User: The target is crossover junction endodeoxyribonuclease RuvC from Alphaproteobacteria.

Target sequence: MDLSAQTTIIGIDPGLQHTGWGVINSIGNRVSWIAHGVINPPTSLPLADRLAFLARELRKIIELYAPSEAAVEETFFANSAKTSLLLGHARGAALAILAGEGLVVSEYATRRVKKALVGTGSAEKDQVAFMVKRLLPNCDALKSDSADALAVALCHATERKMAQAVLRAR

Starting binder: GLSVEEQYFNELLDFPVQVAVADADLERASRHPSDEAHRRHDARVARLFNRLARRLDAIAERAQ

Folding the sequences together gives this model.
């Protein structure tokens, strides 16, 4: 009995300069593109205001598309401690908003997303984007950050189906 | 039949199973696989990915 269970999933690739987002719909074994984009908090603002900008924009997207599940990529850049901390702030803000709006939030390591779509955790970003474009052919004007966000959403959709299959096998 | 989107997602759902079989074969061959064993595994996964890409393209072409 999996006749018409519909789930709208938002994928998030967090970042203070660029936060990618993508929304897909999942019904049965069908996934389809709904929307995608990038949130760009103005660099002229202090940190707190940039995080508030991110939160407001994310809340608007949630209100517009009404997702029930969120898939957030674990992005960690070790170029500097300060850069890593700022990424953590953006990620924390996104998680807080998603959970606060009542979404069920799942987190995915970058290598896990790459393995799901390309077969290897060391996949190049071009391979990920190539796959997203093939799997979501109605998606228009795909940018790198939103491709990564859609990839996280797709990874989540496959993980959901694999978990359901394991439960039925018991 | 199945919609184009269902066919795409079915292909994506099958792909991790195929990769998992390749991963398991590598693990059974040795606890400490050689560099050559890793290269053969990488080549196998690349072939699986390229096959997936071709199957998706074929679905798109038939839908035109």
């Amino acid at each position: 009995m999996d006749l018409s269970a519909q789930t709208t999933i938002i994928g998030i690739d967090p970042g203070l300069q660029h936060t990618g987002w993508g929304v897909i719909n999942s019904i049965g074994n069908r996934v389809s593109w709904i929307a995608h984009g990038v949130i760009n908090p103005p660099t002229s603002l202090p940190l707190a205001d940039r995080l508030a900008f991110l939160a407001r924009e994310l809340r608007k997207i949630i209100e517009l598309y009404a997702p029930s599940e969120a898939a957030v990529e674990e992005t960690f850049f070790a170029n500097s401690a300060k850069t890593s901390l700022l990424l953590g702030h953006a990620r924390g803000a996104a998680l807080a908003i998603l959970a606060g709006e009542g979404l069920v939030v799942s987190e995915y390591a970058t290598r896990r997303v790459k393995k799901a779509l390309v077969g290897t955790g060391s996949a190049e970003k071009d391979q990920v984007a190539f796959m997203v474009k093939r799997l979501l052919p109605n998606c228009d004007a795909l940018k790198s950050d939103s491709a990564d966000a859609l990839a996280v959403a797709l990874c989540h959709a496959t993980e959901r189906k694999m978990a359901q299959a394991v439960l039925r096998a018991r | 039949g199945l919609s184009v989107e269902e066919q795409y997602f079915n292909e994506l759902l099958d792909f991790p199973v195929q990769v998992a079989v390749a991963d398991a074969d590598l693990e059974r061959a040795s606890r400490h696989p050689s560099d050559e064993a890793h290269r053969r595994h990488d080549a196998r996964v690349a072939r699986l990915f390229n096959r997936l890409a071709r199957r998706l393209d074929a679905i798109a072409e038939r839908a035109q």

All structures and binding outcomes here are computed, not measured.

What does the first step, L12->E in the binder's first helix, do?

Reply: Predicted binding is weaker. Neither the starting design nor the variant has a reliable placement on the target, so contacts cannot explain the drop. The start remains the parent sequence.

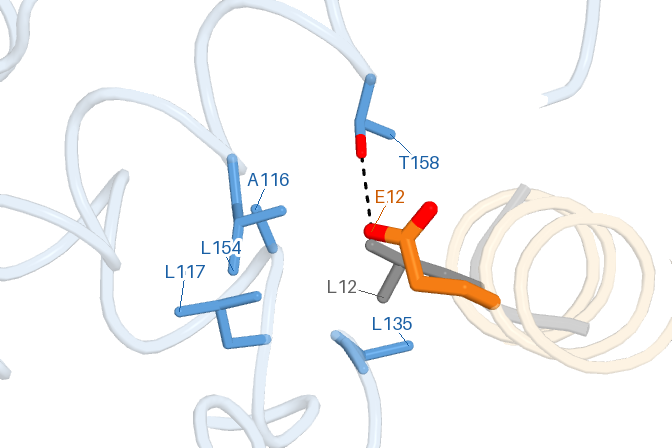
L12->E near target A116, L117, L135 and T158, with the old side chain gray, the new one orange and target residues blue. Dashes in these pictures mark polar contacts in a single prediction; the text counts only contacts that most of the models share.

User: What about A53->V, in the second helix?

Reply: Predicted binding is far stronger. The binder now settles into a defined position, with V53 against target F130. Valine's extra methyl groups plausibly supply a nonpolar contact that alanine is too short to make. This becomes the parent sequence.

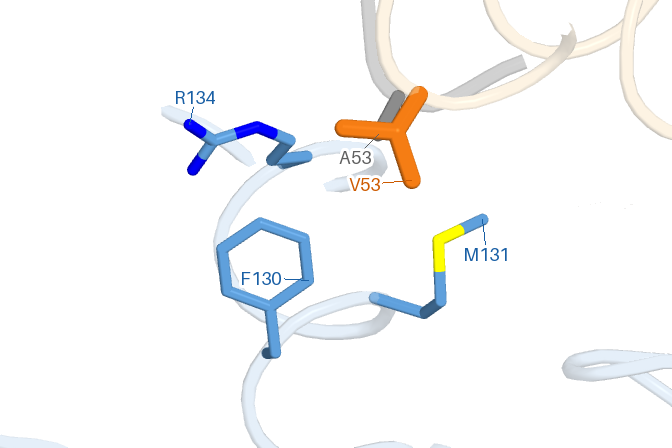
A53->V with target F130, M131 and R134.

User: And V4->L, near the start of the first helix?

Reply: It is far inferior by the score, and is dropped. Neither side chain touches the target consistently, and binder E5 even gains a hydrogen bond to target N138, so the contacts leave the loss unexplained.

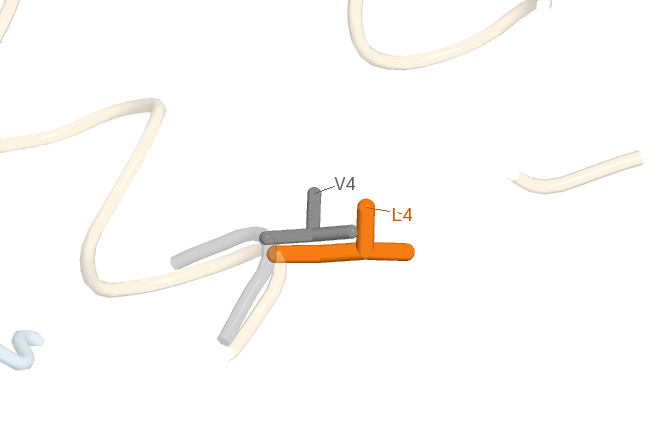
V4->L, with no target residue near enough to draw.

User: How does E5->Q fare next door?

Reply: Much weaker binding is predicted. Binder E5 lies against target R30 and S32, hydrogen bonding to the serine. Glutamine has a similar shape but no charge, and with it the binder's placement becomes uncertain, leaving the cause open. E5 stays.

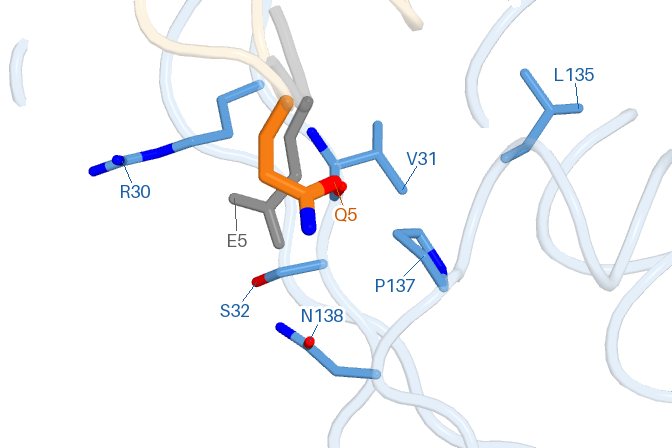
E5->Q with target R30, S32, P137 and N138.

User: What happens with V45->Y in the second helix?

Reply: The variant is far inferior by the score. Binder V45 rests on target G119, in a loop, and with tyrosine no dependable binding arrangement emerges. A large ring may not fit so close to the target's backbone, and the parent sequence keeps valine.

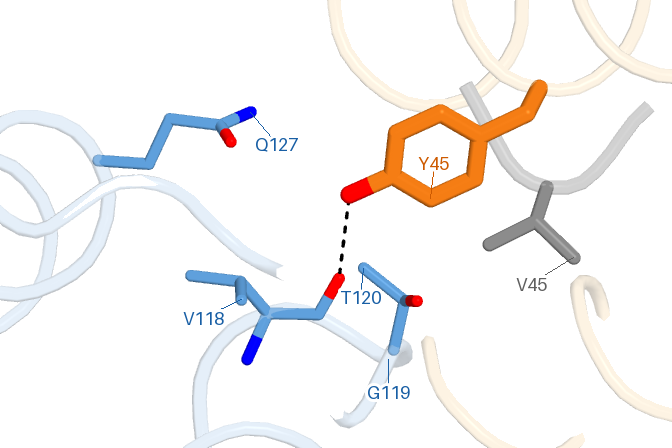
V45->Y with target V118, G119, T120 and Q127.

User: Back in the first helix, what of E6->L?

Reply: Predicted binding is much weaker, so the swap is discarded. Binder E6 contacts target N29 and R30, whereas the leucine variant cannot be placed reliably. These polar neighbors may be a poor match for a purely hydrophobic side chain.

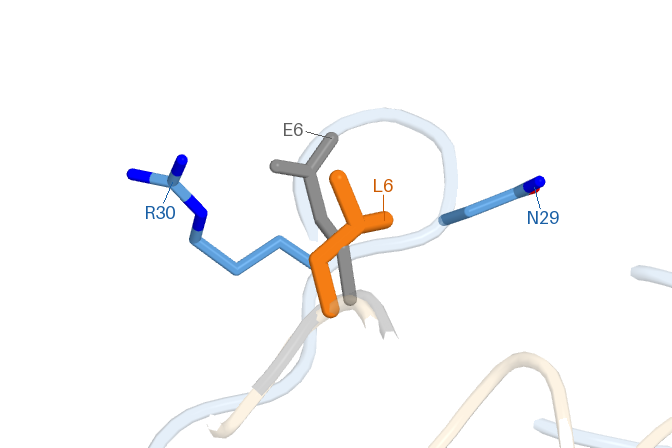
E6->L with target N29 and R30.

User: What does V53->K do?

Reply: The score is essentially unchanged. Lysine still leans on target F130, probably using its hydrocarbon stem much as valine uses its methyl groups. Binder L56 trades target L135 for R134, while binder E5 and F49 reach target P137 and Q127, respectively. With no net gain, V53 stays.

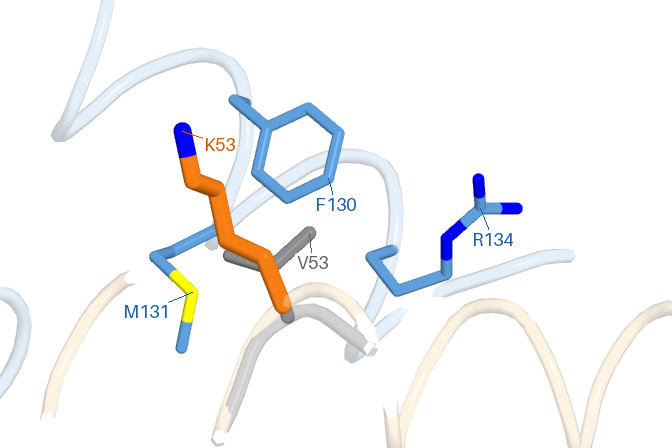
V53->K with target F130, M131 and R134.

User: And F9->Y, in the first helix?

Reply: Binding is predicted to be far weaker. Binder F9 nestles among target N29, V31, A157, T158 and K161, and adding a hydroxyl leaves the binder without a well-defined position. The site seems to have little tolerance for a longer, more polar ring. F9 is retained.

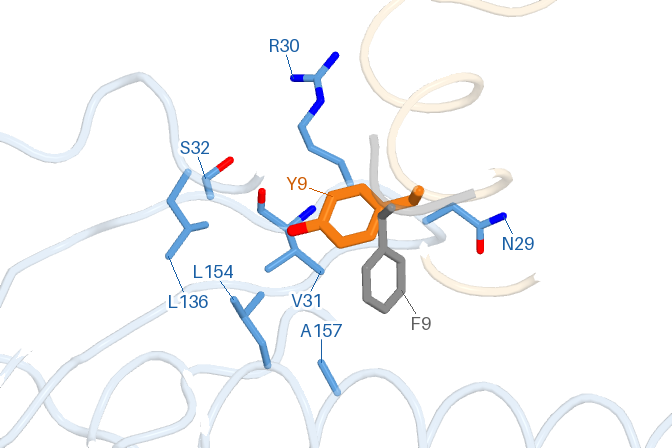
F9->Y, with the variant laid onto the earlier design's pose, near target N29, V31, L154 and A157.

User: What about D57->E, late in the second helix?

Reply: Predicted binding is about level. Binder D57 forms a salt bridge with target R134, while the longer glutamate only grazes R134 and F130. Binder E5 gains contact with target P137, and binder L56 with R134. Either these compensate or the bridge contributes little. The parent sequence stands.

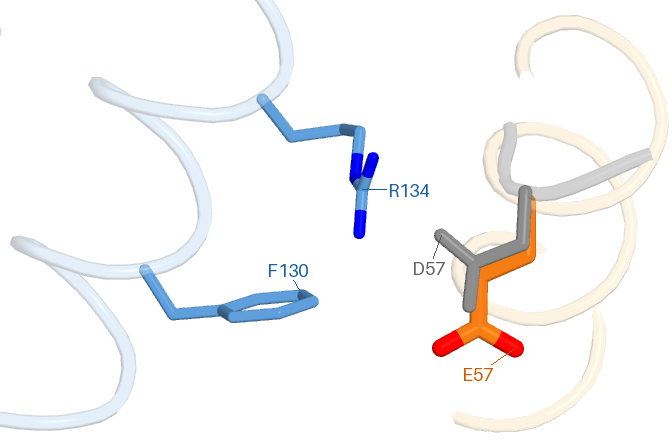
D57->E with target F130 and R134.

User: How does S3->Q do, in the binder's opening loop?

Reply: It is inferior by the score. Serine only brushes target R30, whereas glutamine lies against it and hydrogen bonds to it. Binder E5 also gains a hydrogen bond to target N138. These added contacts do not account for the decline, and S3 stays.

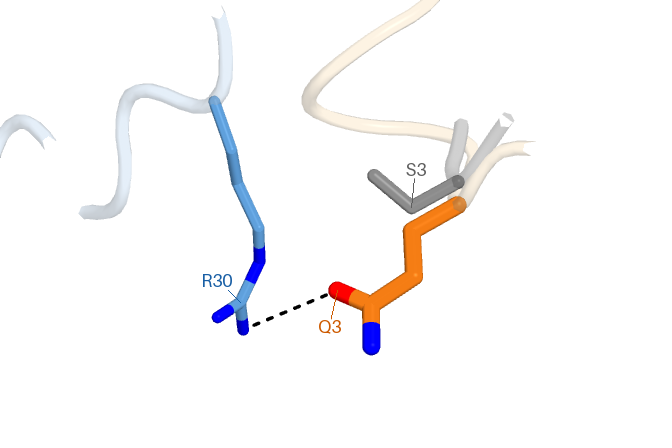
S3->Q with target R30.

User: What comes of Y8->L in the first helix?

Reply: Stronger binding is predicted. Tyrosine touches target L135 and P137, while leucine keeps only P137. The gain may therefore come from fit, with a compact nonpolar side chain sitting more comfortably beside the proline. The parent sequence now carries L8 and V53.

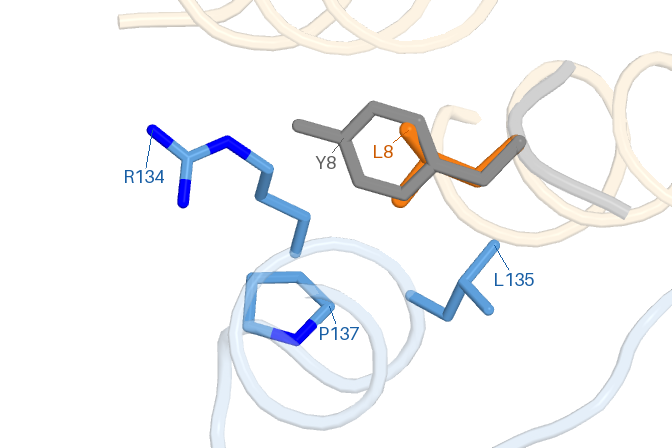
Y8->L with target R134, L135 and P137.

User: And S3->E together with E6->F?

Reply: The pair is inferior by the score. Position 3 loses its light touch on target R30, while F6 contacts target N29 and R30 as glutamate does. Binder L2 and L13 also reach R30 and N29, respectively. An aromatic ring may suit this polar patch poorly, but the swaps' effects cannot be separated. Neither is kept.

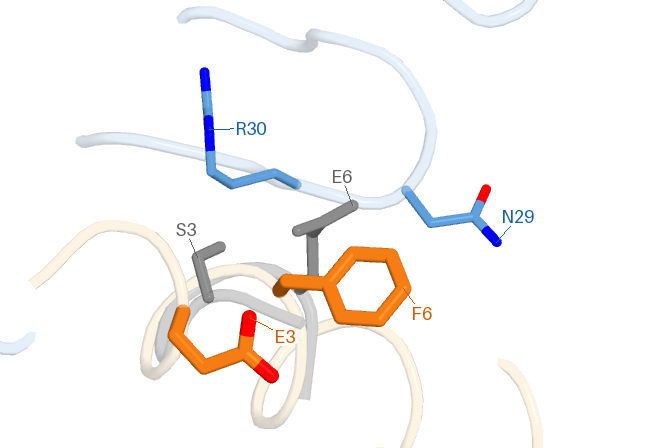
S3->E and E6->F with target N29 and R30.

User: What does F9->Y do with L8 in place?

Reply: Predicted binding is again far weaker. This time tyrosine has a defined position, contacting target N29, R30, V31 and A157 and hydrogen bonding to the backbone of A157 and T158. Binder E5 gains a salt bridge to target R30, and binder L56 touches target R134.

However, the ring loses target K161, and binder N10 loses its hydrogen bond to target N29. Accommodating the hydroxyl seems to cost more than the new bonds return, so F9 stays.

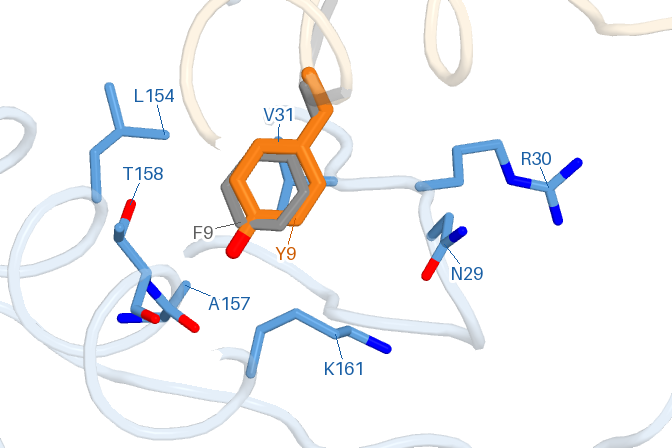
F9->Y with target N29, R30, V31, A157, T158 and K161.

User: How about L8->M?

Reply: That gives weaker predicted binding. Methionine contacts target L135 in place of P137. As tyrosine also reaches L135 and trails leucine, compact packing against the proline appears more useful than extra reach. The parent sequence keeps L8.

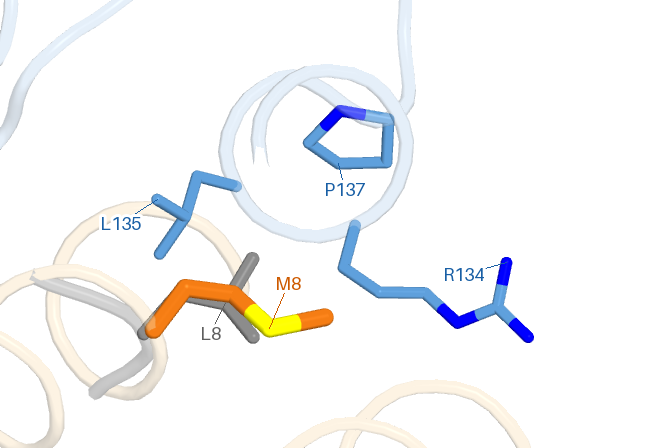
L8->M with target R134, L135 and P137.

User: What if L8->K and F9->I come together?

Reply: The result is far inferior by the score. In the parent sequence, L8 meets target P137 and F9 fills the site around target V31 and A157, but the variant has no trustworthy placement. A charge beside the proline, the missing ring, or both could be responsible. Both swaps are dropped.

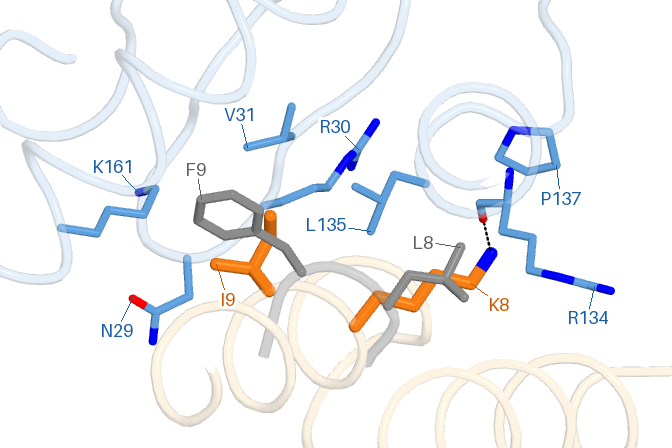
L8->K and F9->I with target N29, V31, L135, P137 and K161.

User: And E6->T with P16->Q, both in the first helix?

Reply: This pair is superior by the score. Proline makes no lasting target contact, whereas Q16 sits against target A116 and T158, hydrogen bonding to the backbone of A116 and to T158. Replacing proline may also steady the helix.

Binder T6 keeps contact with target N29 but leaves target R30, which now forms a salt bridge with binder E5. Either swap could contribute to the gain, and both join the parent sequence.

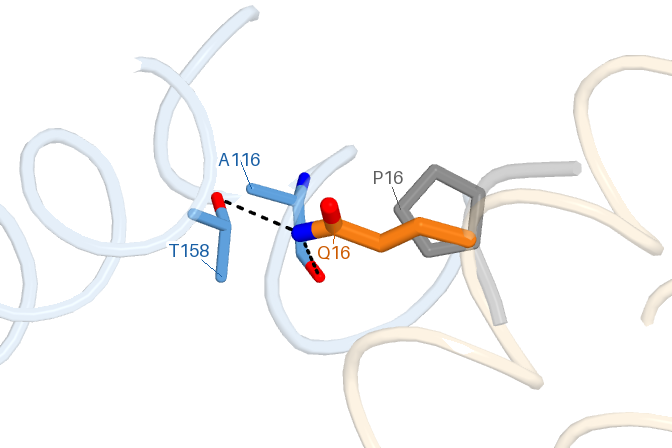
P16->Q with target A116 and T158.

User: What about E5->V with L56->F, one in each helix?

Reply: Predicted binding is weaker. Valine touches target R30 and P137 but cannot make glutamate's salt bridge to R30 or its hydrogen bonds to target S32 and N138. Binder F56 keeps leucine's contacts with target M131 and L135 and adds R134. The lost polar bonds or the bulkier ring might be the cause, and neither swap is carried forward.

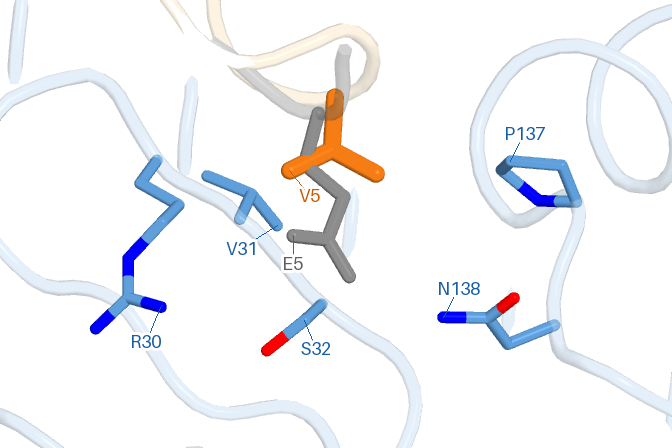
E5->V with target R30, V31, S32, P137 and N138.

User: And E5->T alone?

Reply: The score hardly moves. Threonine gives up the same salt bridge and hydrogen bonds, only skimming target N29, R30 and V31. Those bonds thus look dispensable in this parent sequence, so lost charge is not a sufficient explanation for the glutamine and valine results. E5 stays.

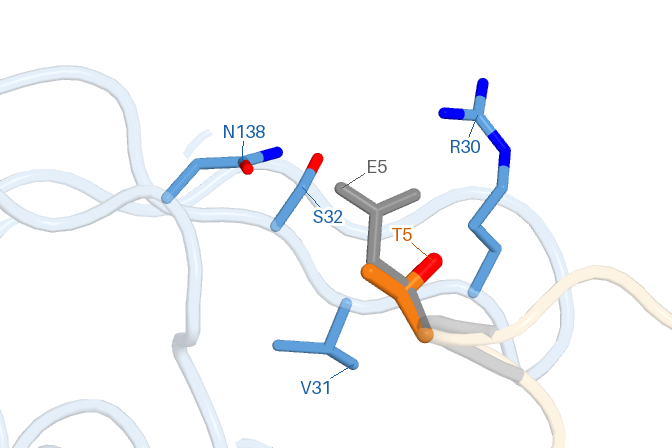
E5->T with target R30, V31, S32 and N138.

User: What does V53->K do in the current parent sequence?

Reply: Predicted binding is again much the same. Lysine maintains the contact with target F130, while binder L8 and L56 pick up target L135 and R134, respectively. This fits a site that needs more hydrocarbon than alanine offers but tolerates a charged tip. V53 is kept.

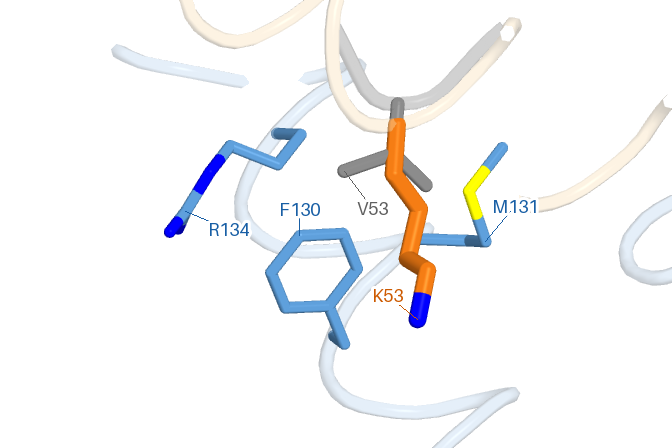
V53->K with target F130, M131 and R134.

User: Which design comes out best overall?

Reply: The one carrying E6->T, Y8->L, P16->Q and A53->V. It is far superior to the start by the score, and its interface is predicted with confidence.

Final binder: GLSVETQLFNELLDFQVQVAVADADLERASRHPSDEAHRRHDARVARLFNRLVRRLDAIAERAQ

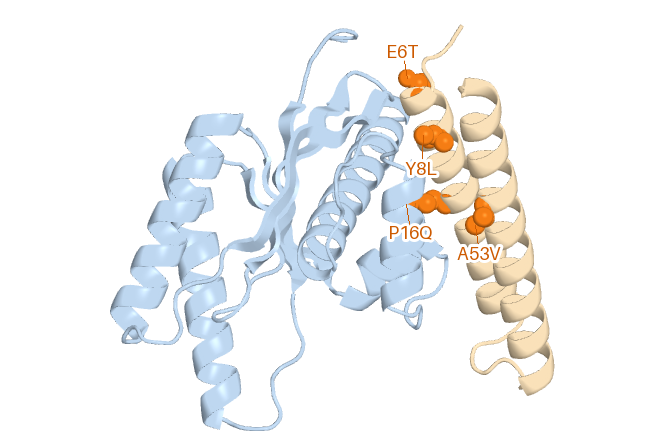
The final complex, with the target pale blue, the binder pale orange and side chains that differ from the start as orange spheres.

User: What does this target want from a binder?

Reply: The predictions favor two helices with closely fitted nonpolar side chains. On the first, they favor phenylalanine at 9, among target V31, A157, T158 and K161, and leucine at 8, against target P137. Binder L12 and L13 extend this surface around target T158, and F15 and V19 meet target G119.

On the second helix, position 53 needs enough hydrocarbon to reach target F130, which valine or lysine supplies. Compact V45 suits target G119, while binder F49, L52 and L56 gather around target M131.

Among polar residues, Q16 bonding to target A116 and T158 is favored jointly with T6 beside target N29. Binder N10 also bonds to target N29, and binder D23 pairs with target K115, though neither is tested. The salt bridges from binder E5 to target R30 and binder D57 to target R134 can each be lost at little predicted cost.

The predictions argue against tyrosine at 9 or 45, tyrosine or methionine at 8, leucine at 4 or 6, glutamine at 3 or 5, and glutamate at 12. They do not reward extra hydrogen bonds as such, and appear to favor side chains that fit without disturbing their neighbors.